# Lab notebook: a helical minibinder on a nucleotidyl transferase domain

The target is a polymerase nucleotidyl transferase domain-containing protein from Persicobacter, a family whose enzymes attach nucleotides to their substrates. Every structure and every binding outcome here is computed from modelled complexes; nothing is measured.

Target sequence: MEVRDLDLSAKDLGILQSILNQYFPDAQAWAYGSRVTGKARPGSDLDVVVLVPRASPAFYEMREALVESDISVRVDLFVWGEIPGQFQEQIKEAFFILQ

The modelled site mixes chemistries. The target offers acidic residues (Asp45, Asp47, Asp76), arginines (Arg41, Arg54, Arg63, Arg74), a greasy patch around Phe78, Ile83, Pro84 and Phe87, and a loop carrying Glu82.

Starting binder, 94 residues: HLTPAEQRQKERGEAYFIIRKLLKLVRDKGDDAEPKLRALFRRYAKTGEALAERMVELARNPDAPDEAAFEVVRGWEAAADKVDLGEVYKEMIQ

The predicted pose of the binder on its target:
């Protein structure tokens, strides 16, 4: 189920969405996990998935771009097709559409 | 259908995902999680305790990069007896 709220600053959301659009302009990406379910602590990672079947050079370049950016949270980045089905079903229960 | 190489990449990616989830559980649960992880890894594979010990070391190191978990994935992949990572995770969250 898509949710309306993400526990993330507007600044960090803007940085993340800009980088997502640069590297994956044609793919959806979701935030999930504690920052979506309301269970985040201040130091919680931001869980992000790109809805593609496999990691690619662009995926690894995006990971590096996030590390080099001014984003103030640690981003835990995965691709959909490499997430086990059990976890895919959990993610579908609560996610925020990033793009 | 996936090629054999694509299937191996998918399997490694799935293992990496679960190992990252387990590391997060160990970090979050502290001292109670470490012995449980070791016991569960040992239960599913004779050499699994060594792999769990490496995971505990990573969980205790706040400076470890996320990619350090690939070392654990390679060890898991190379092992003759494979820890059932999905079942370990299910038991860890109980």
């Amino acid at each position: 189920m898509e949710v309306r709220d993400l526990d993330l600053s507007a600044k960090d959301l803007g940085i993340l969405q800009s980088i997502l659009n640069q590297y994956f302009p044609d793919a959806q990406a979701w935030a999930y996990g504690s920052r979506v379910t309301g269970k985040a602590r201040p130091g919680s990672d931001l869980d992000v998935v790109v809805l593609v079947p496999r990691a690619s050079p662009a995926f690894y370049e995006m990971r590096e771009a996030l590390v080099e950016s001014d984003i103030s949270v640690r981003v835990d980045l995965f691709v959909w097709g490499e997430i086990p089905g059990q976890f895919q079903e959990q993610i579908k229960e609560a996610f925020f559409i990033l793009q | 259908h996936l090629t054999p190489a694509e299937q191996r990449q998918k399997e490694r990616g799935e293992a990496y995902f679960i190992i990252r989830k387990l590391l997060k559980l160990v970090r979050d649960k502290g001292d109670d999680a470490e012995p449980k992880l070791r016991a569960l890894f040992r239960r599913y594979a004779k050499t699994g305790e060594a792999l769990a010990e490496r995971m505990v070391e990573l969980a205790r190191n706040p400076d470890a990069p996320d990619e350090a978990a690939f070392e654990v994935v390679r060890g898991w992949e190379a092992a003759a007896d494979k820890v059932d990572l999905g079942e370990v995770y299910k038991e860890m969250i109980q």

In this first reference, binder helix 1 does most of the work. Phe17 sits in the greasy patch, Arg20 pairs with target Asp76, Lys24 pairs with Asp47, and Gln9 hydrogen-bonds to Glu82 and to the backbone of Ala55.

## Glycine 13 to alanine, tyrosine 89 to asparagine

On the binder, Gly13 lies in helix 1 with only slight contact to target Glu82, while Tyr89 in helix 4 rests against target Phe87. The double swap seems to diminish affinity strongly, so the reference stays. Ala13 now presses on Glu82, and Asn89 still touches Phe87. Elsewhere, Lys21 gains salt bridges to Asp47 and Asp76, but Glu6 leaves Arg54 and Gln9 loses both hydrogen bonds. A small polar side chain is probably a poorer partner for Phe87 than an aromatic ring, though the two swaps are not separated.

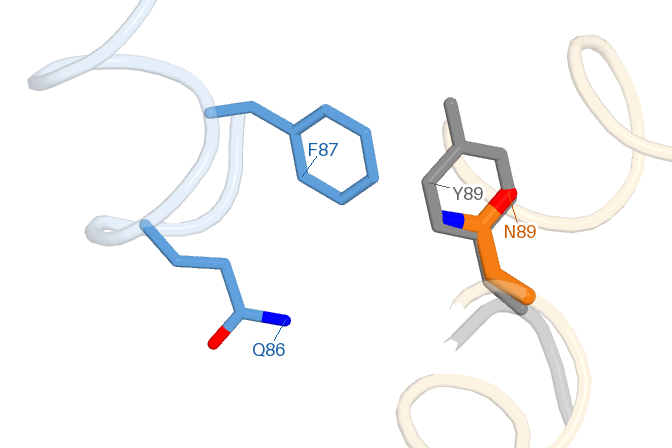
Close-up of tyrosine 89 to asparagine beside target Gln86 and Phe87, with the old side chain gray, the new one orange and the target's residues blue. Here and below, any dashes link polar atoms that lie close in one sampled model; the discussion ignores those that don't recur across predictions.

## Leucine 2 to phenylalanine, glutamate 14 to phenylalanine, isoleucine 18 to valine, glutamate 67 to tryptophan

Glu14 makes a backbone hydrogen bond with target Glu82 and leans on Glu82 and Pro84. Ile18 covers Pro84 and Phe87; Leu2 and Glu67 have only marginal contact, with Arg54 and Arg63. Here the four swaps are predicted to lower binding sharply, and the reference is kept. The whole pose shifts: Phe14 keeps only Pro84, Val18 only Phe87, and Gln9 again loses its hydrogen bonds. Valine is smaller than isoleucine, which may explain some of the lost cover.

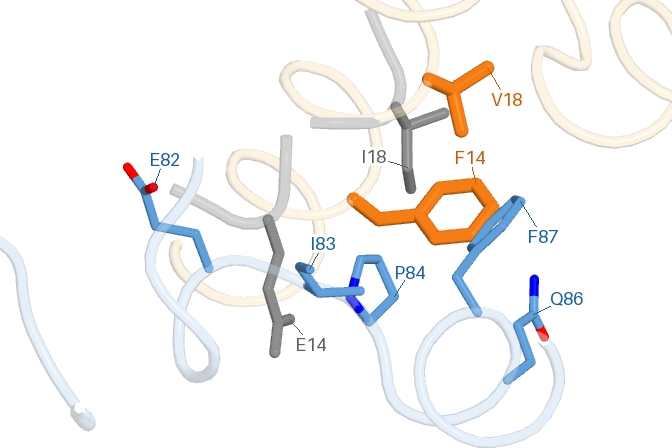
Close-up of glutamate 14 to phenylalanine and isoleucine 18 to valine, near target Glu82, Ile83, Pro84, Gln86 and Phe87.

## Glycine 13 to lysine, tyrosine 16 to isoleucine, aspartate 66 to tryptophan

Tyr16 packs against target Phe78. Asp66, in helix 3, pairs with Arg74 but also sits near the like-charged Asp76. This mutant likely disfavors complex formation by a wide margin, and the reference does not change. Lys13 does gain a salt bridge with Glu82, yet Ile16 hardly reaches Phe78, and Trp66 moves to Arg63 without the pairing to Arg74. Losing an aromatic ring and a negative charge plausibly outweighs the new lysine contact.

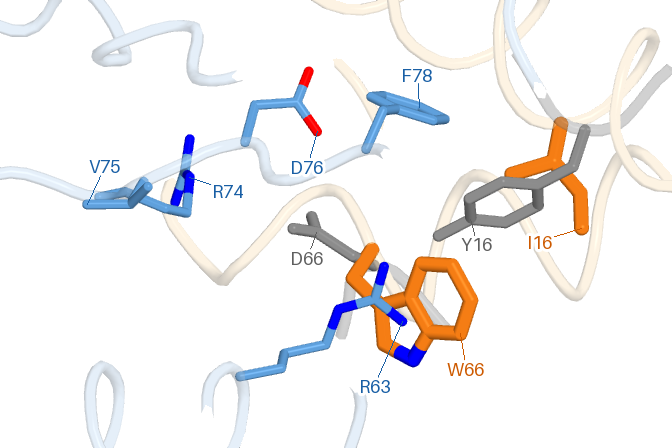
Close-up of tyrosine 16 to isoleucine and aspartate 66 to tryptophan, near target Arg63, Arg74, Val75, Asp76 and Phe78.

## Glutamate 14 to tyrosine, phenylalanine 70 to tryptophan

Glu14 again starts with its backbone bond to Glu82 and its packing on Glu82 and Pro84; Phe70 in helix 3 only grazes target Arg63. The interface with the target after this pair of swaps is plausibly less stable, so the reference holds. Tyr14 spreads over Glu82, Ile83 and Pro84, but its backbone bond is gone, as are both Gln9 hydrogen bonds. More side-chain contact at position 14 apparently does not make up for the lost polar contacts.

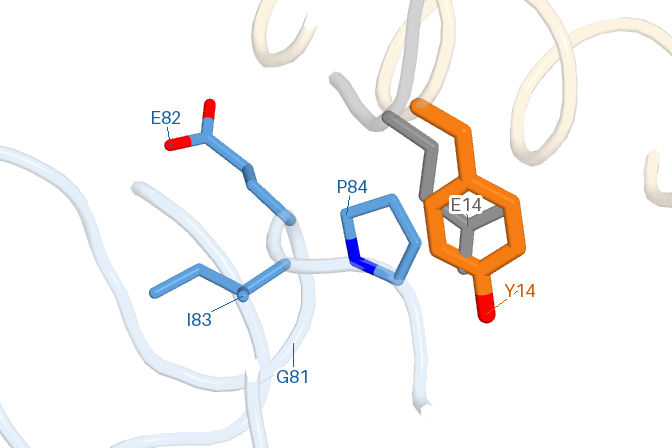
Close-up of glutamate 14 to tyrosine, near target Gly81, Glu82, Ile83 and Pro84.

## Glutamine 9 to serine, phenylalanine 17 to arginine

Gln9 bonds to Glu82 and the Ala55 backbone, and Phe17 is surrounded by Phe78, Ile83, Pro84 and Phe87. By prediction, the double swap leaves the binder a much weaker binder, and the reference remains. The model settles on no reliable placement, so new contacts cannot be read. A charged arginine is likely a poor match for a greasy patch.

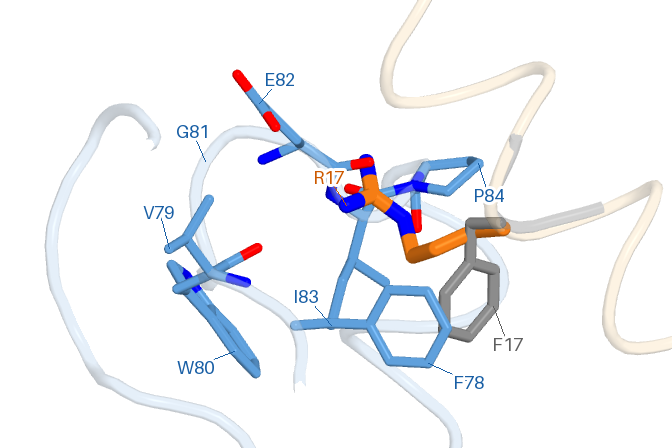
Close-up of phenylalanine 17 to arginine, the variant laid onto the earlier design's pose, near target Phe78, Val79, Trp80, Gly81, Glu82, Ile83 and Pro84.

## Lysine 10 to aspartate, glutamate 14 to lysine, tyrosine 16 to phenylalanine, aspartate 66 to glutamate

Lys10 hydrogen-bonds to the backbone of target Gly81; Glu14, Tyr16 and Asp66 hold their usual contacts. The quadruple mutant shows much poorer predicted binding, and the reference stays. Several contacts survive: Phe16 on Phe78, Glu66 with Arg74, Lys14 on Glu82 and Pro84. Asp10 even pairs with Arg54. But the Lys10 and Glu14 backbone-directed bonds go, along with the Gln9 bond to Glu82 and the Lys21 contact with Phe87. Those losses may matter more than the gain.

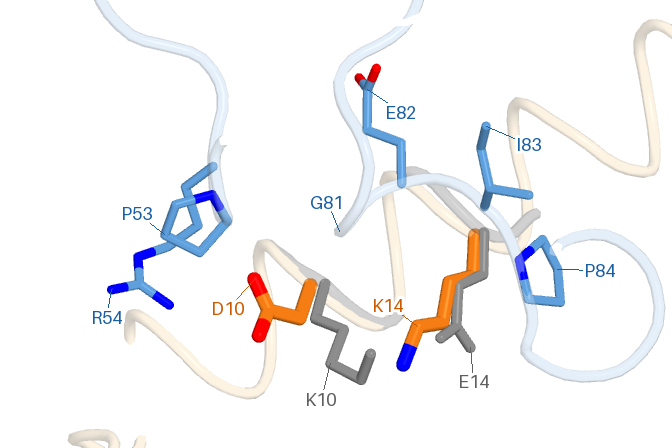
Close-up of lysine 10 to aspartate and glutamate 14 to lysine, near target Pro53, Arg54, Gly81, Glu82, Ile83 and Pro84.

## Glutamate 6 to tryptophan, glycine 13 to asparagine, arginine 20 to histidine, glutamate 67 to aspartate

Arg20 pairs with target Asp76 and packs on Phe78, despite the nearby like charge of Arg74. Glu6 rests on Arg54; Gly13 and Glu67 touch little. The four swaps seem to diminish affinity severely, and the reference is unchanged. No trustworthy pose emerges. Histidine carries less positive charge than arginine, so a weaker hold on Asp76 is one plausible cause.

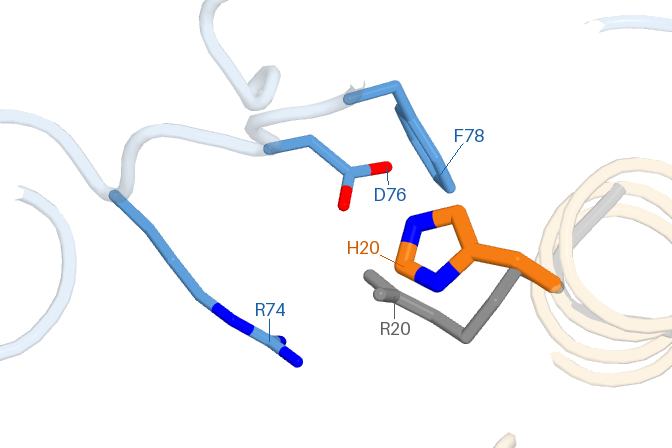
Close-up of arginine 20 to histidine, the variant laid onto the earlier design's pose, near target Arg74, Asp76 and Phe78.

## Lysine 21 to glutamine, valine 56 to phenylalanine

Lys21 packs on target Phe87, while Val56 in helix 2 has no steady contact. Here the two swaps are predicted to raise binding, and this mutant becomes the reference. Gln21 still packs on Phe87 and Phe56 does not yet touch the target steadily, so the contacts do not explain the gain.

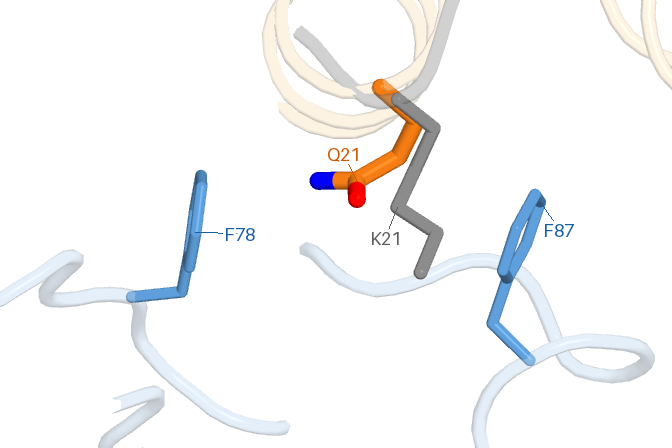
Close-up of lysine 21 to glutamine, near target Phe78 and Phe87.

## Phenylalanine 17 to leucine, glutamate 67 to arginine, tyrosine 89 to phenylalanine

Phe17 still fills the greasy patch, Tyr89 packs on Phe87, and Glu67 now pairs with target Arg63. The triple mutant likely disfavors complex formation strongly, so the reference is retained. Again the pose is unreliable. Arginine 67 would place like charge near Arg63, and leucine lacks the ring of phenylalanine; either could contribute.

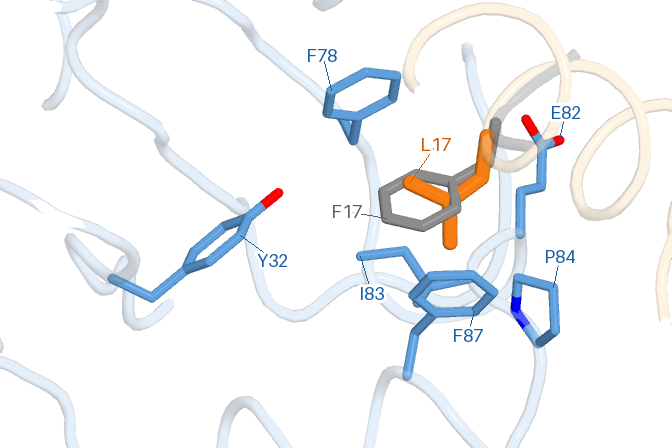
Close-up of phenylalanine 17 to leucine, the variant laid onto the earlier design's pose, near target Tyr32, Phe78, Glu82, Ile83, Pro84 and Phe87.

## Leucine 37 to glutamate, phenylalanine 41 to tyrosine, phenylalanine 70 to arginine, isoleucine 93 to threonine

None of these residues holds steady contact with the target; Phe70 only brushes Arg63. The interface with the target after the four swaps is plausibly more stable, and this mutant is the new reference. The new side chains make no steady contact either. Elsewhere, Arg20 adds a salt bridge to Asp45, Tyr16 hydrogen-bonds to Arg63 and Asp28 packs on Arg41, while Asp66 gives up Arg74 and Ile18 gives up Phe87. The added opposite-charge pairing may help, but no single swap can claim it.

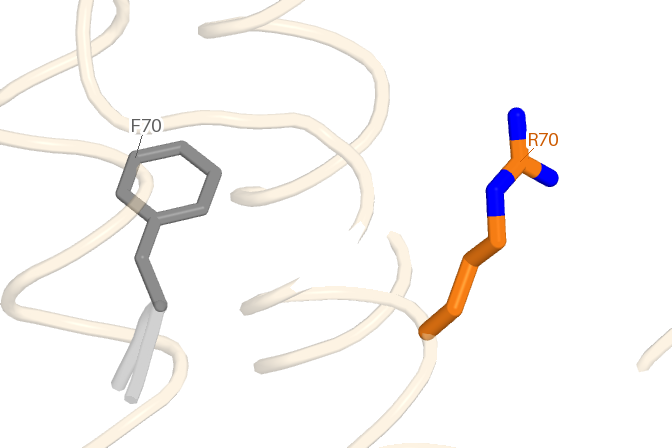
Close-up of phenylalanine 70 to arginine, the old binder laid onto the new pose, with no target residue close enough to be drawn.

## Isoleucine 19 to glycine, valine 26 to isoleucine, alanine 79 to valine

All three residues sit away from the target. Together the swaps leave the binder a stronger binder, by prediction, and the mutant becomes the reference. Glu14 gains packing on Ile83 and Tyr16 loses its bond to Arg63. That small exchange does not explain the improvement.

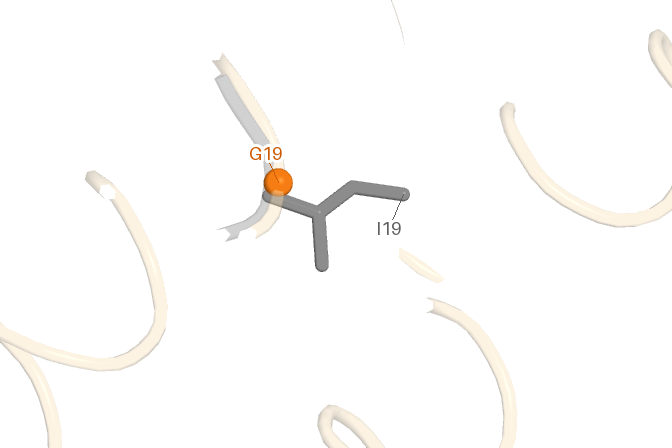
Close-up of isoleucine 19 to glycine, with no target residue close enough to be drawn.

## Glutamine 9 to phenylalanine, lysine 24 to isoleucine, glutamate 91 to glutamine

Gln9 holds its two hydrogen bonds, Lys24 now pairs with both Asp47 and Asp76, and Glu91 grazes Gln86. The triple mutant shows poorer predicted binding, and the reference stays. Phe9 barely meets Glu82 and Ile24 finds no steady partner. Both swaps replace polar side chains with greasy ones where the target presents acids, a likely mismatch.

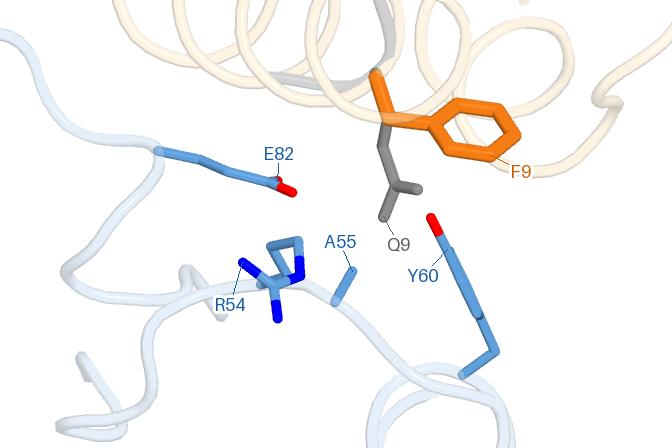
Close-up of glutamine 9 to phenylalanine, near target Arg54, Ala55, Tyr60 and Glu82.

## Isoleucine 18 to asparagine, aspartate 28 to glutamine, arginine 60 to leucine

Ile18 packs on Pro84, Asp28 pairs with Arg41, and Arg60 in helix 2 lies on target Tyr60. The three swaps seem to diminish affinity, so the reference holds. Asn18 and Gln28 make only faint contact, while Leu60 covers Ala55 and Tyr60. Neutral glutamine cannot form the salt bridge to Arg41, which probably costs something. The Gln9 bond to Glu82 and the Glu49 pairing with Arg74 also vanish.

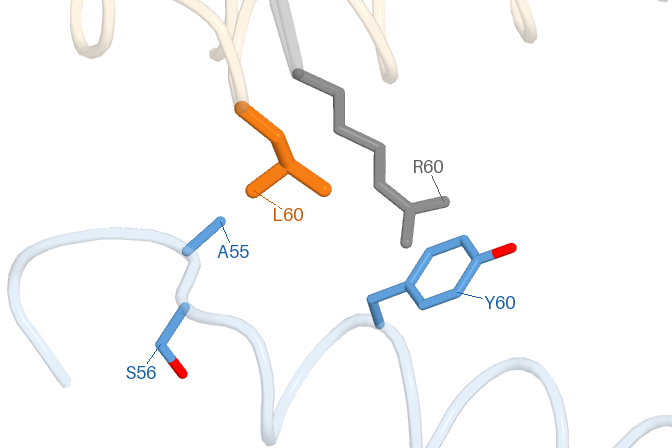
Close-up of arginine 60 to leucine, near target Ala55, Ser56 and Tyr60.

## Glycine 13 to histidine, arginine 60 to leucine

Gly13 barely meets Glu82, and Arg60 packs on Tyr60. Here the pair is predicted to lower binding, and the reference is kept. His13 contacts Ala55, Tyr60 and Glu82 and hydrogen-bonds to Tyr60; Leu60 stays on Tyr60. Yet Gln9 loses both hydrogen bonds and Lys10 its bond to Gly81. The bulk of histidine may disturb these neighbors.

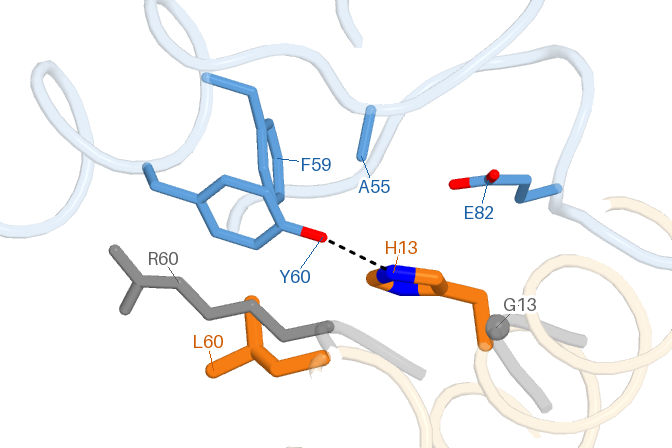
Close-up of glycine 13 to histidine and arginine 60 to leucine, near target Ala55, Phe59, Tyr60 and Glu82.

## Phenylalanine 17 to valine, aspartate 28 to lysine, glutamate 49 to phenylalanine, glutamate 91 to methionine

Phe17 and Asp28 hold their established contacts, Glu49 pairs with Arg74, and Glu91 grazes Gln86. This mutant likely disfavors complex formation by a large margin; the reference remains. Val17 touches the same four residues with a smaller side chain, Phe49 packs on Arg74 without a salt bridge, and Lys28 puts like charge near Arg41. Those charge changes plausibly hurt, alongside lost bonds from Gln9, Lys10 and Glu14.

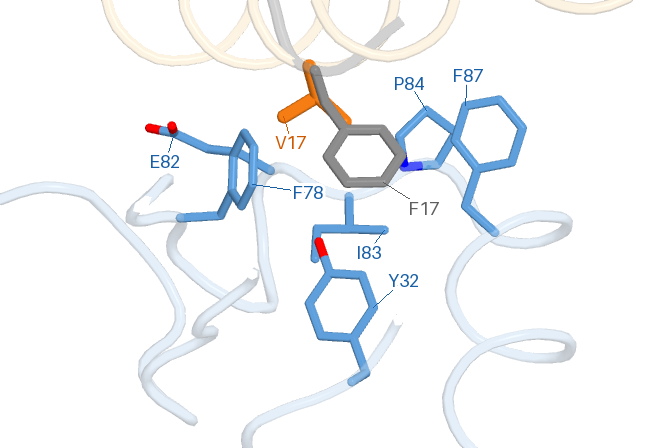
Close-up of phenylalanine 17 to valine, near target Tyr32, Phe78, Glu82, Ile83, Pro84 and Phe87.

## Glutamate 14 to lysine, arginine 27 to lysine, phenylalanine 56 to tryptophan, glutamate 91 to lysine

In the current reference Phe56 packs on target Phe59, Tyr60 and Arg63. Glu14 has its backbone bond and packing; Arg27 and Glu91 touch little. The interface with the target after these swaps is plausibly about as stable as before, so the reference is not replaced. Trp56 keeps all three contacts, as another large aromatic might. Lys14 retains only Pro84, and the Gln9 and Lys10 bonds are exchanged for new ones to Tyr60, from Gln9 and the Ala59 backbone, plus an Arg60 salt bridge with target Glu64.

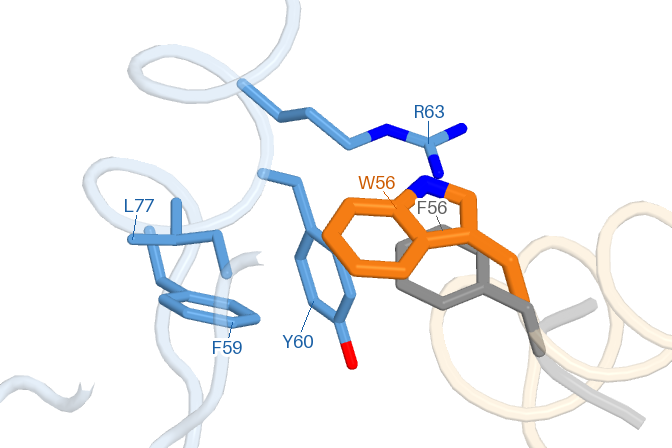
Close-up of phenylalanine 56 to tryptophan, near target Phe59, Tyr60, Arg63 and Leu77.

## The design that stands

The best design overall is the reference set by the isoleucine 19 to glycine mutant, which also carries the swaps from the two earlier references. It is predicted to bind far better than the starting binder.

Final binder: HLTPAEQRQKERGEAYFIGRQLLKLIRDKGDDAEPKERALYRRYAKTGEALAERMFELARNPDAPDEAAREVVRGWEAVADKVDLGEVYKEMTQ

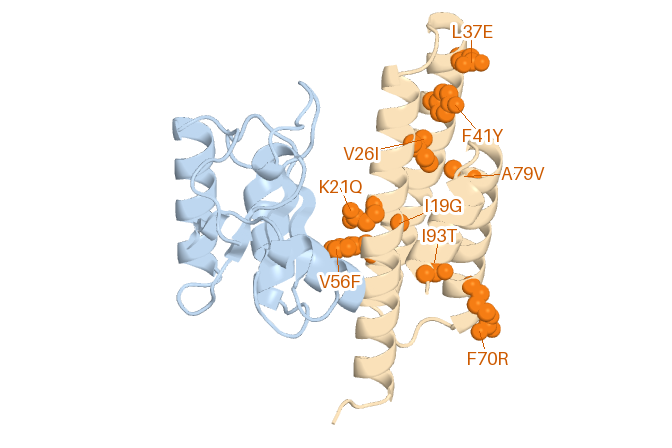
The whole final complex, target pale blue and binder pale orange, with the side chains that differ from the start as orange spheres.

## What this target wants from a binder

The predictions favor a helix 1 that matches the site's mixed chemistry. Position 17 wants phenylalanine for the patch of Phe78, Ile83, Pro84 and Phe87: arginine, leucine and valine all appear in much weaker mutants, though never alone. Position 16 favors tyrosine on Phe78, and position 18 a greasy isoleucine near Pro84. Positions 20 and 24 call for positive charge facing Asp45, Asp47 and Asp76, while position 28 calls for negative charge facing Arg41.

Gln9 and Lys10 suit the polar loops, although the last mutant suggests their bonds can be exchanged for others. At position 14, glutamate is the safest choice; lysine is tolerated in one setting but not another. In helix 2, a large aromatic at position 56 suits Phe59, Tyr60 and Arg63.

What to avoid, with the caution that the swaps came in groups, is charge in the greasy patch, greasy side chains facing the acids, like charge near the arginines, and anything larger than glycine at position 13. Some predicted gains come with swaps that never touch the target, so contacts alone do not tell the whole story.